Substitutions in a minibinder against Devosia RimI

The target was RimI from Devosia, annotated as the acetylase of ribosomal protein S18.

Target sequence: MVWFQLLIDEPMTSSRIRAAAASDLDALIDLEFAAFTADRISRRSWHSLIESLSATIIVAEIGGQVAGSAVLLFNQKTSVARVYSLAVSAPARGQGLGARLLESAIEKAERRGLRFVRLETRVDNMTAQRLFETCGFVPFERTATYYEDGTDALRYQRVLPGIGAAGSLQ

Starting minibinder, 66 residues: MKFSREELREIALKELEKLGIDIDPDFFDILFDFYYYEGAIEVEEDYITFYMEVVPGINKFKVKIR

Predicted complex (target, then binder):
């Protein structure tokens, strides 16, 4: 009886990070439509990303509803993972979902034995830059006139430990 | 021999068409930009090798340039 208090004293909202499923497609499209004004991922491209062996889509849920997403691309040849897209719904901002999505992306890259996680943002996007730096990413390159409006991109990376190296110290 | 990003993009798309691979152009561009910027396209004297998955089970393809 008293041991049931956790449901009473805790916040009614909880968040969960999981891999996307095909049933998430509509929610992903709606989330990206609300989050971006240009360069949106098409429905056909979302379907292709879900099926790709070189991509993973990570979903953040609040109360069983999709509230955030990350699209992660893998390149085993160059040992790089790229966070291609990161979106958090406006009502869910300020709750740390962006950081949780990035930490999940880092874990997935580590499990694949990759050495780098990379991403970029506009040089005038201070919110994204602060988020990346809080998650241990460091800037490593500035690409001139990367975006259509002539804005530069600031590229960030996080260097990952090698999985095989940890097991062989001799 | 050097190729621009756009030249490499067109070479890859033409080869996929020859192979009968129907790929969504927007999905292709998502992967191509990533692979180009990360150095997964190797230009050699007689061939260009694209280390990219465009369909399940194909993770690279080569284009003869001579």
């Amino acid at each position: 009886m008293v041991w049931f208090q956790l449901l009473i004293d805790e916040p009614m909202t909880s968040s969960r990070i999981r891999a996307a499923a095909a049933s998430d497609l509509d929610a992903l499209i709606d989330l990206e439509f609300a989050a971006f004004t240009a360069d949106r991922i098409s429905r056909r491209s979302w379907h292709s990303l879900i099926e790709s062996l070189s991509a993973t889509i990570i979903v953040a849920e609040i109360g069983g509803q999709v509230a955030g997403s990350a699209v992660l691309l893998f390149n085993q040849k160059t040992s790089v993972a790229r966070v291609y897209s990161l979106a958090v719904s406006a009502p869910a901002r300020g709750q740390g979902l962006g950081a949780r999505l990035l930490e999940s992306a880092i874990e997935k890259a580590e499990r694949r034995g990759l050495r780098f996680v990379r991403l970029e943002t506009r040089v005038d996007n201070m919110t994204a830059q602060r988020l990346f730096e809080t998650c241990g990413f460091v800037p490593f390159e500035r690409t001139a006139t990367y975006y259509e409006d002539g804005t530069d991109a600031l590229r960030y990376q996080r260097v990952l430990p090698g999985i095989g190296a940890a097991g062989s110290l001799q | 021999m050097k190729f621009s990003r756009e030249e490499l993009r067109e070479i890859a798309l033409k080869e996929l068409e020859k192979l009968g691979i129907d790929i969504d152009p927007d999905f292709f561009d998502i992967l191509f930009d990533f692979y180009y910027y990360e150095g997964a396209i190797e230009v050699e004297e007689d061939y260009i090798t694209f280390y990219m998955e465009v369909v399940p089970g194909i993770n690279k393809f080569k284009v003869k340039i001579r």

The site on RimI combined a helical edge (R44, S45, S48, L49), a set of strands (including L73, N75, V80, R82, Y84, R118 and R155) and loop residues such as S54, K77 and Y146. The binder laid its second helix across this surface, with its loops and strands reaching the margins. All structures and changes in binding described here were computed, not measured. Each design was compared with the parent sequence, meaning the best one up to that point, which stayed in place unless a design outranked it.

1. Benchmarked against the parent sequence, the F34L and E53F design ranked far lower for predicted binding. Binder F34, on the second helix, had packed against target L73, F74, N75, V80 and R82, while binder E53, in a loop, hydrogen-bonded to target S54. The variant could not be placed reliably. Leucine covers less surface than phenylalanine, and a phenyl ring cannot replace those hydrogen bonds, so either substitution could have been responsible.

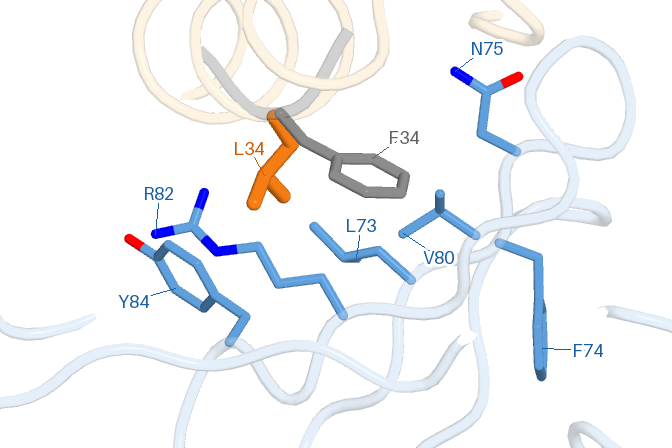
F34L among target L73, F74, N75, V80 and R82, with the designs superposed, the old side chain in gray, the new one in orange and target residues in blue. In every panel, a dashed line is a polar contact in that particular model; the text goes by what most predictions agree on, which may be fewer bonds.

2. With D22Q and E38L, computed affinity fell steeply from that of the parent sequence. Binder D22, in a loop, had paired with target R44. Binder E38, on the second helix, had rested on target V80 and formed salt bridges with R118 and R155. No dependable binding mode emerged. Both substitutions removed a negative charge facing arginine, and their effects could not be separated.

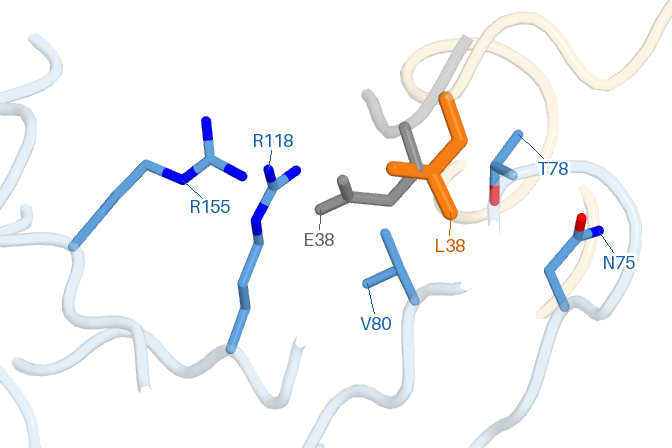
E38L beside target V80, R118 and R155.

3. The binder with E38M and G39H was a much weaker predicted hit than the parent sequence. Its position on the target was uncertain. Methionine keeps a long, flexible side chain at 38 but offers no charge to target R118 and R155. Histidine also added bulk to the loop where binder G39 had only grazed target T78, which may have contributed.

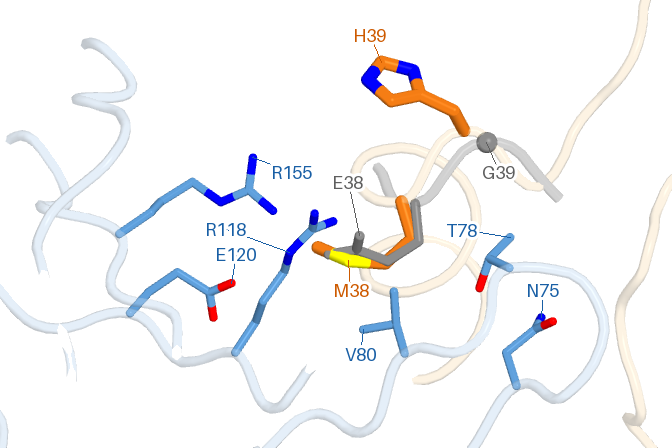
E38M and G39H near target T78, V80, R118 and R155.

4. The E53Q design, set against the parent sequence, was predicted to be a far weaker binder. Binder E53 had packed on target L53 and S54 and hydrogen-bonded to both the side chain and backbone of S54. With glutamine, the model found no convincing complex. The two side chains are nearly the same shape, so the carboxylate itself probably mattered, through its charge or as a hydrogen-bond acceptor.

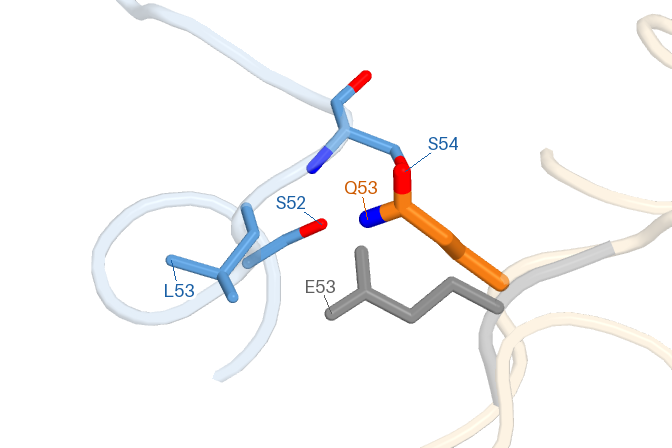
E53Q next to target S52, L53 and S54, with the designs superposed.

5. Relative to the parent sequence, L19M made the modelled interaction neither stronger nor weaker. Binder position 19 lay in the first helix, and neither residue made lasting contact with RimI. One hydrophobic side chain apparently stood in for another, and the parent kept its leucine.

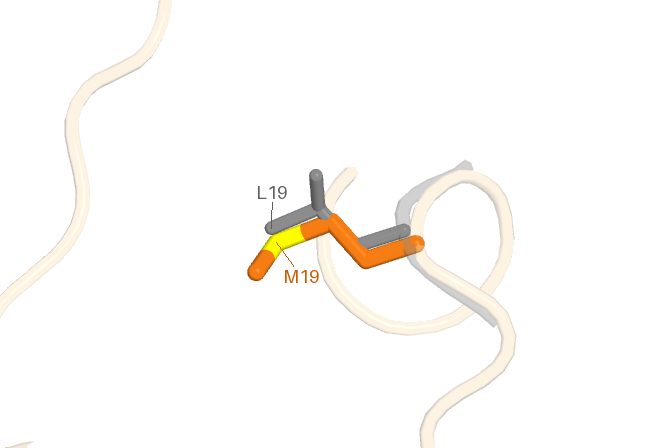
L19M, with no target residue close enough to be drawn.

6. Predicted binding strength for D26N with I30V seemed far lower than for the parent sequence. On the second helix, binder D26 had only brushed target S42 and S45, whereas binder I30 packed against target L73 and Y84. The variant had no trustworthy placement. Shortening the isoleucine may have loosened that hydrophobic contact, although the charge lost at 26 could also have mattered.

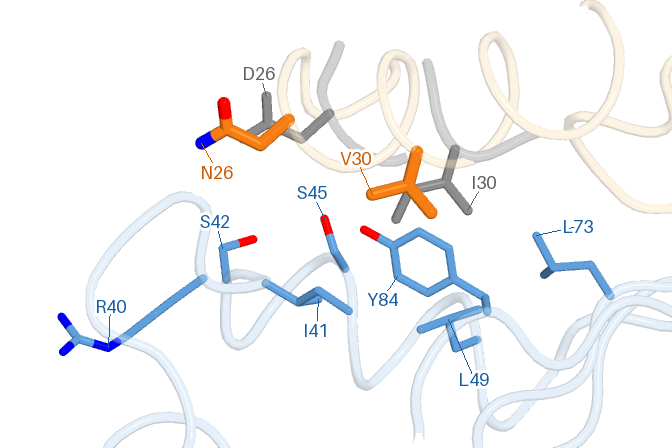
I30V and D26N near target S42, S45, L73 and Y84.

7. The D22K design ranked about equally with the parent sequence for predicted binding. The salt bridge from binder D22 to target R44 disappeared, and the lysine found no stable partner. Even reversing the charge was tolerated, so this ion pair seemed dispensable, which made E38L the likelier cause of the loss in design 2. The parent retained D22.

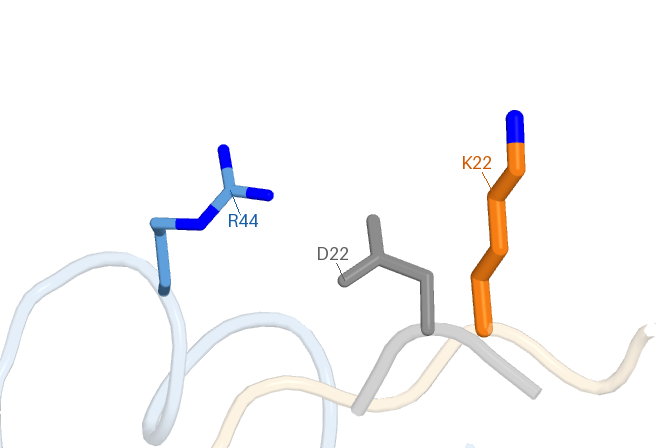
D22K beside target R44.

8. In silico, the affinity of the E42D design was on par with that of the parent sequence. Binder E42, on the first strand, had formed a salt bridge with target K77, and aspartate preserved it. The flexible lysine could presumably reach an acid of either length. The substitution was not carried forward.

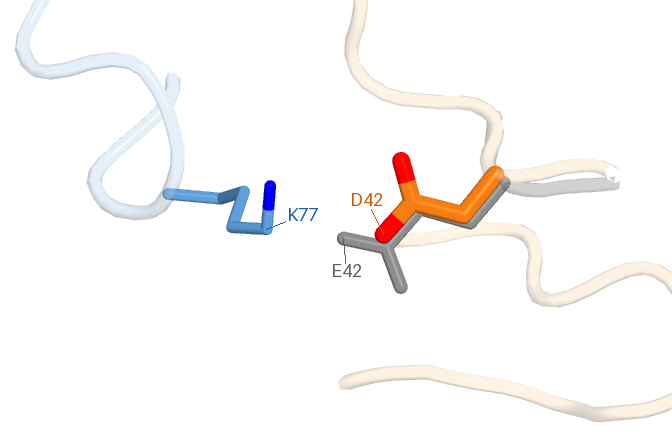
E42D beside target K77.

9. I30A gave a far weaker predicted hit than the parent sequence. The binder's isoleucine had packed against target L73 and Y84, and with alanine no credible arrangement was found. This substitution stood alone and, in agreement with design 6, suggested that the patch needed a full-sized hydrophobic side chain.

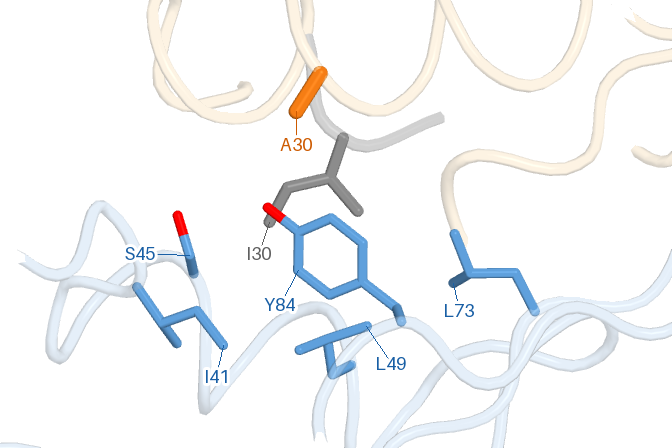
I30A facing target I41, L49, L73 and Y84.

10. The design with F34Q and E38P was expected to bind more weakly than the parent sequence. Binder Q34 still packed on target L73 and R82 but lost F74, N75 and V80. Binder P38, a residue poorly suited to a helix, gave up target V80, R118 and R155 and merely skimmed T78. New contacts appeared from binder D24 to target S42, binder D33 to target R82, and binder P56 to target E51. They may have softened the loss, which was smaller than in earlier designs altering 34 or 38.

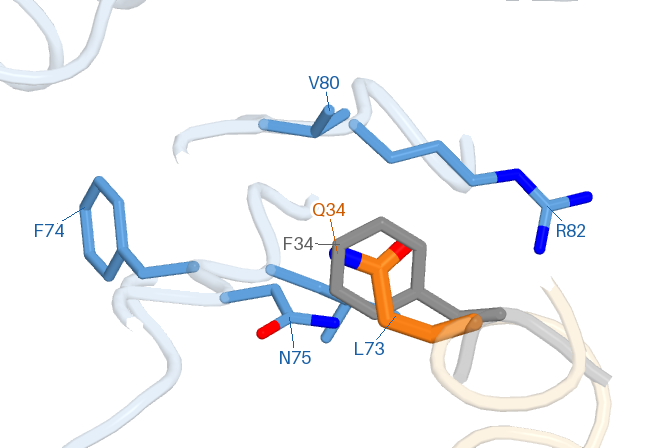
F34Q among target L73, F74, N75, V80 and R82.

11. Relative to the parent sequence, V54G made the predicted interaction stronger. Binder V54, in a loop, had made no consistent contact, and glycine only just reached target S52 and S54. The larger changes lay elsewhere. Binder D33 gained a salt bridge with target R82 and a hydrogen bond to Y146, and the backbone of binder Y51 bonded to target N75. Meanwhile, binder D22 let go of target R44, and packing was lost between binder F27 and target S45 and between binder E53 and target L53. Glycine may have freed the loop and allowed the binder to settle differently. This design became the parent.

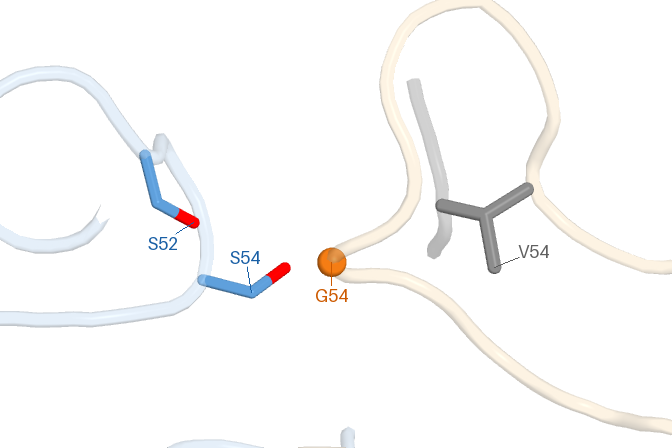
V54G near target S52 and S54, with the designs superposed.

12. With F34H and E42Q, computed binding strength appeared far lower than for the parent sequence. Binder H34 kept most of the phenylalanine's neighbours and hydrogen-bonded to the backbone of target F74, but no longer packed on V80. Binder Q42 lost the salt bridge to target K77, and the recently gained bonds from binder D33 and Y51 also vanished. The smaller, more polar ring, the missing charge, or both may have unseated the binder.

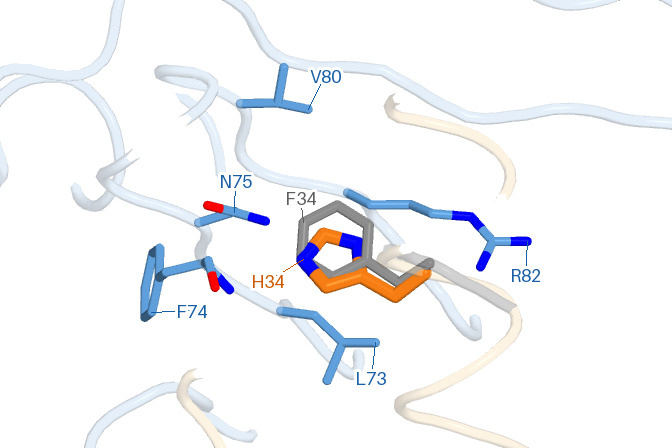
F34H among target L73, F74, N75, V80 and R82.

13. The F27I and E38Q design ranked far below the parent sequence for predicted binding. Binder F27, on the second helix, had packed on target S48 and L49 and made a backbone hydrogen bond to S45. The variant's binding mode was unresolved. Isoleucine lacks the broad face of a ring, and glutamine at 38 cannot form salt bridges with target R118 and R155, so both were plausible causes.

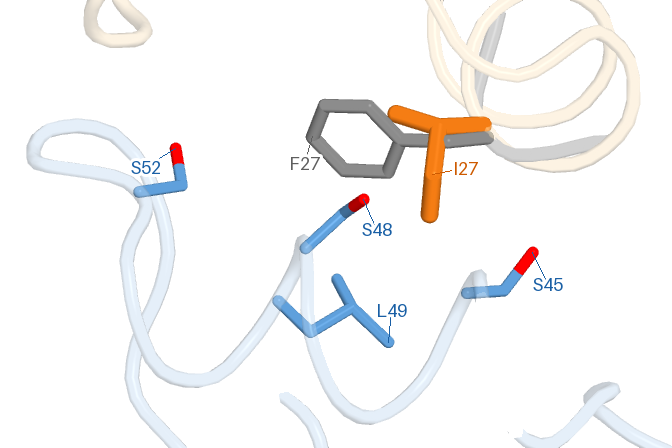
F27I against target S45, S48 and L49, with the designs superposed.

14. With D22K and E38D, modelled affinity improved over the parent sequence. Binder position 22 made no stable contact before or after. Binder D38 kept the packing on target V80 and the salt bridges to R118 and R155, while binder D33 added a backbone hydrogen bond to target R82. A shorter acid may have drawn the helix closer. D22K had been neutral alone, which pointed toward E38D, but that comparison used an earlier parent and did not settle the credit. Both substitutions were carried forward.

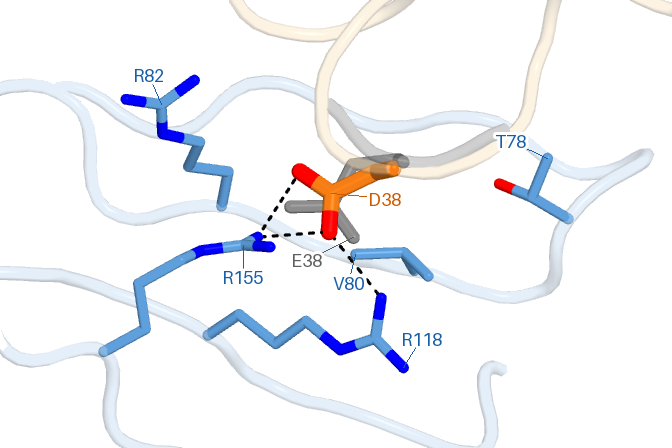
E38D beside target V80, R82, R118 and R155.

15. The binder with L31A and D38K was predicted to be a much weaker hit than the parent sequence. No reliable complex was obtained. Lysine put a positive charge where binder D38 had paired with target R118 and R155, making repulsion a likely explanation. Binder L31 had no regular contact with the target, but trimming it might have disturbed the packing of the second helix within the binder.

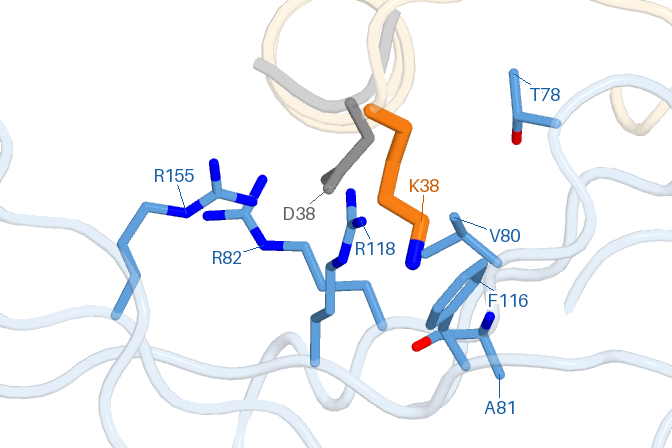
D38K facing target V80, R118 and R155, with the designs superposed.

16. Set against the parent sequence, the D24Q and L31I design was a far weaker binder in the model. Binder D24, in a loop, had formed a salt bridge with target R44, and glutamine kept the packing but made only a hydrogen bond. Position 31 stayed out of contact. Binder D26 gained a hydrogen bond to target S42, but binder D33 lost its bonds to target R82 and Y146. Either the neutralized charge or a β-branched residue in the helix could have shifted the binder.

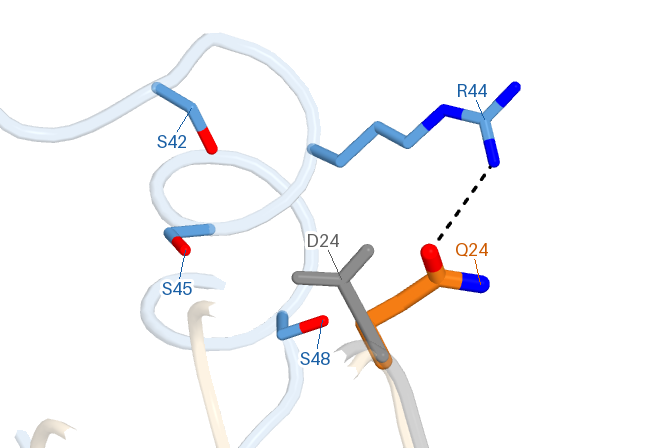
D24Q near target S42, R44 and S45.

17. E53K with G54P made the predicted interaction much weaker than that of the parent sequence. In this parent, binder E53 packed on target N75 and Q76 and hydrogen-bonded to the backbone of Q76 and K77, while its own backbone bonded to target S54. The variant could not be positioned with confidence. Lysine cannot accept hydrogen bonds as a carboxylate does, and proline would restrict the loop where glycine had helped.

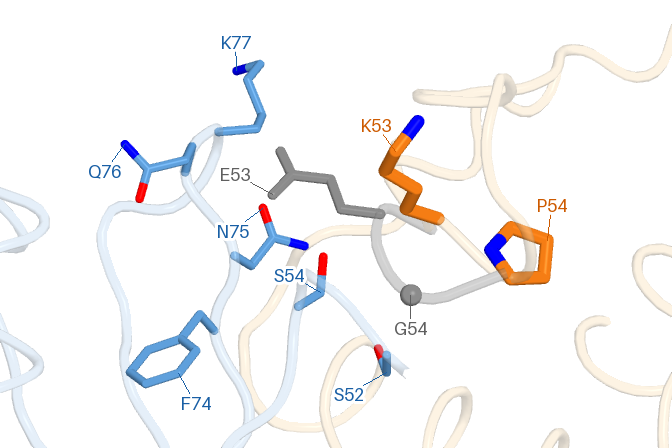
E53K and G54P near target S54, N75, Q76 and K77, with the designs superposed.

18. Predicted binding strength for L16I with E53N seemed lower than for the parent sequence. Binder position 16, in the first helix, stayed clear of the target. Binder N53 hydrogen-bonded to target N75 but lost the glutamate's contacts with S54, Q76 and K77, and the backbone bond from binder D33 to target R82 also went. The shorter, neutral side chain was the likelier cause, though an effect of L16I on the fold could not be excluded.

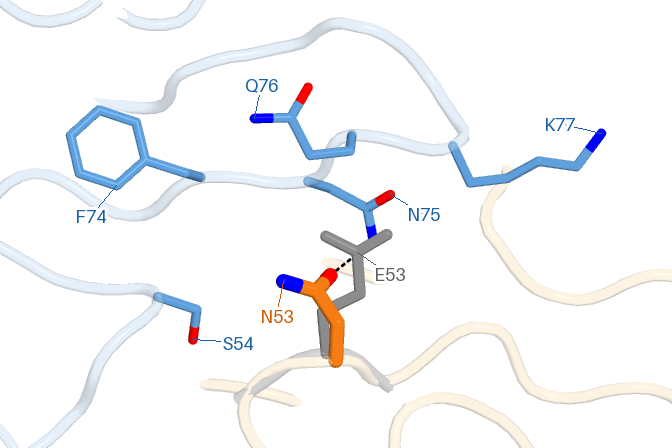
E53N near target S54, N75, Q76 and K77.

The best sequence overall was design 14, which carried D22K, E38D and V54G. It ranked far above the starting binder for predicted binding, and its interface was modelled with confidence.

Final sequence: MKFSREELREIALKELEKLGIKIDPDFFDILFDFYYYDGAIEVEEDYITFYMEGVPGINKFKVKIR

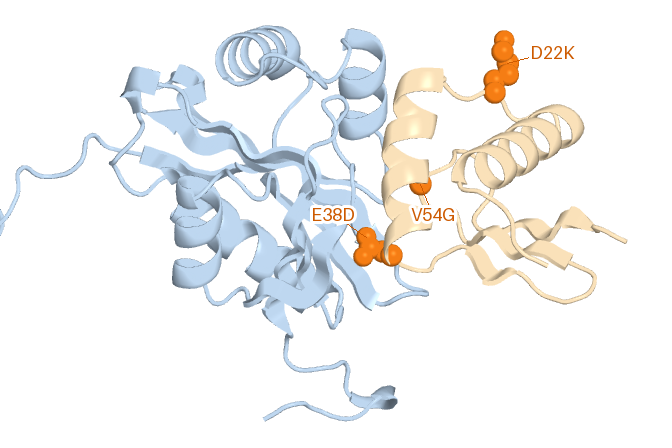
The final complex, with the target in pale blue, the binder in pale orange and the side chains that differ from the start as orange spheres.

The predictions favored a binder with large hydrophobic side chains along its second helix: F27 on target S48 and L49, I30 on target I41 and Y84, and F34 across target L73, V80 and their neighbours. The evidence was clearest for I30, since the phenylalanines were only replaced alongside other substitutions. Binder Y37 also packed on target T143 and Y146, but was never varied.

Around this core, the predictions favored acids facing the target's basic residues: binder D38 at target R118 and R155, D33 at R82, D24 at R44, and either acid at binder position 42 for K77. In the loop, they favored glutamate at 53 to accept hydrogen bonds from the target backbone, followed by glycine at 54. Binder positions 19 and 22 tolerated the single substitutions tried. The changes to avoid, on these predictions, were a smaller side chain at 30, a smaller or more polar one at 34, and any loss or reversal of the negative charge at 38 or 53.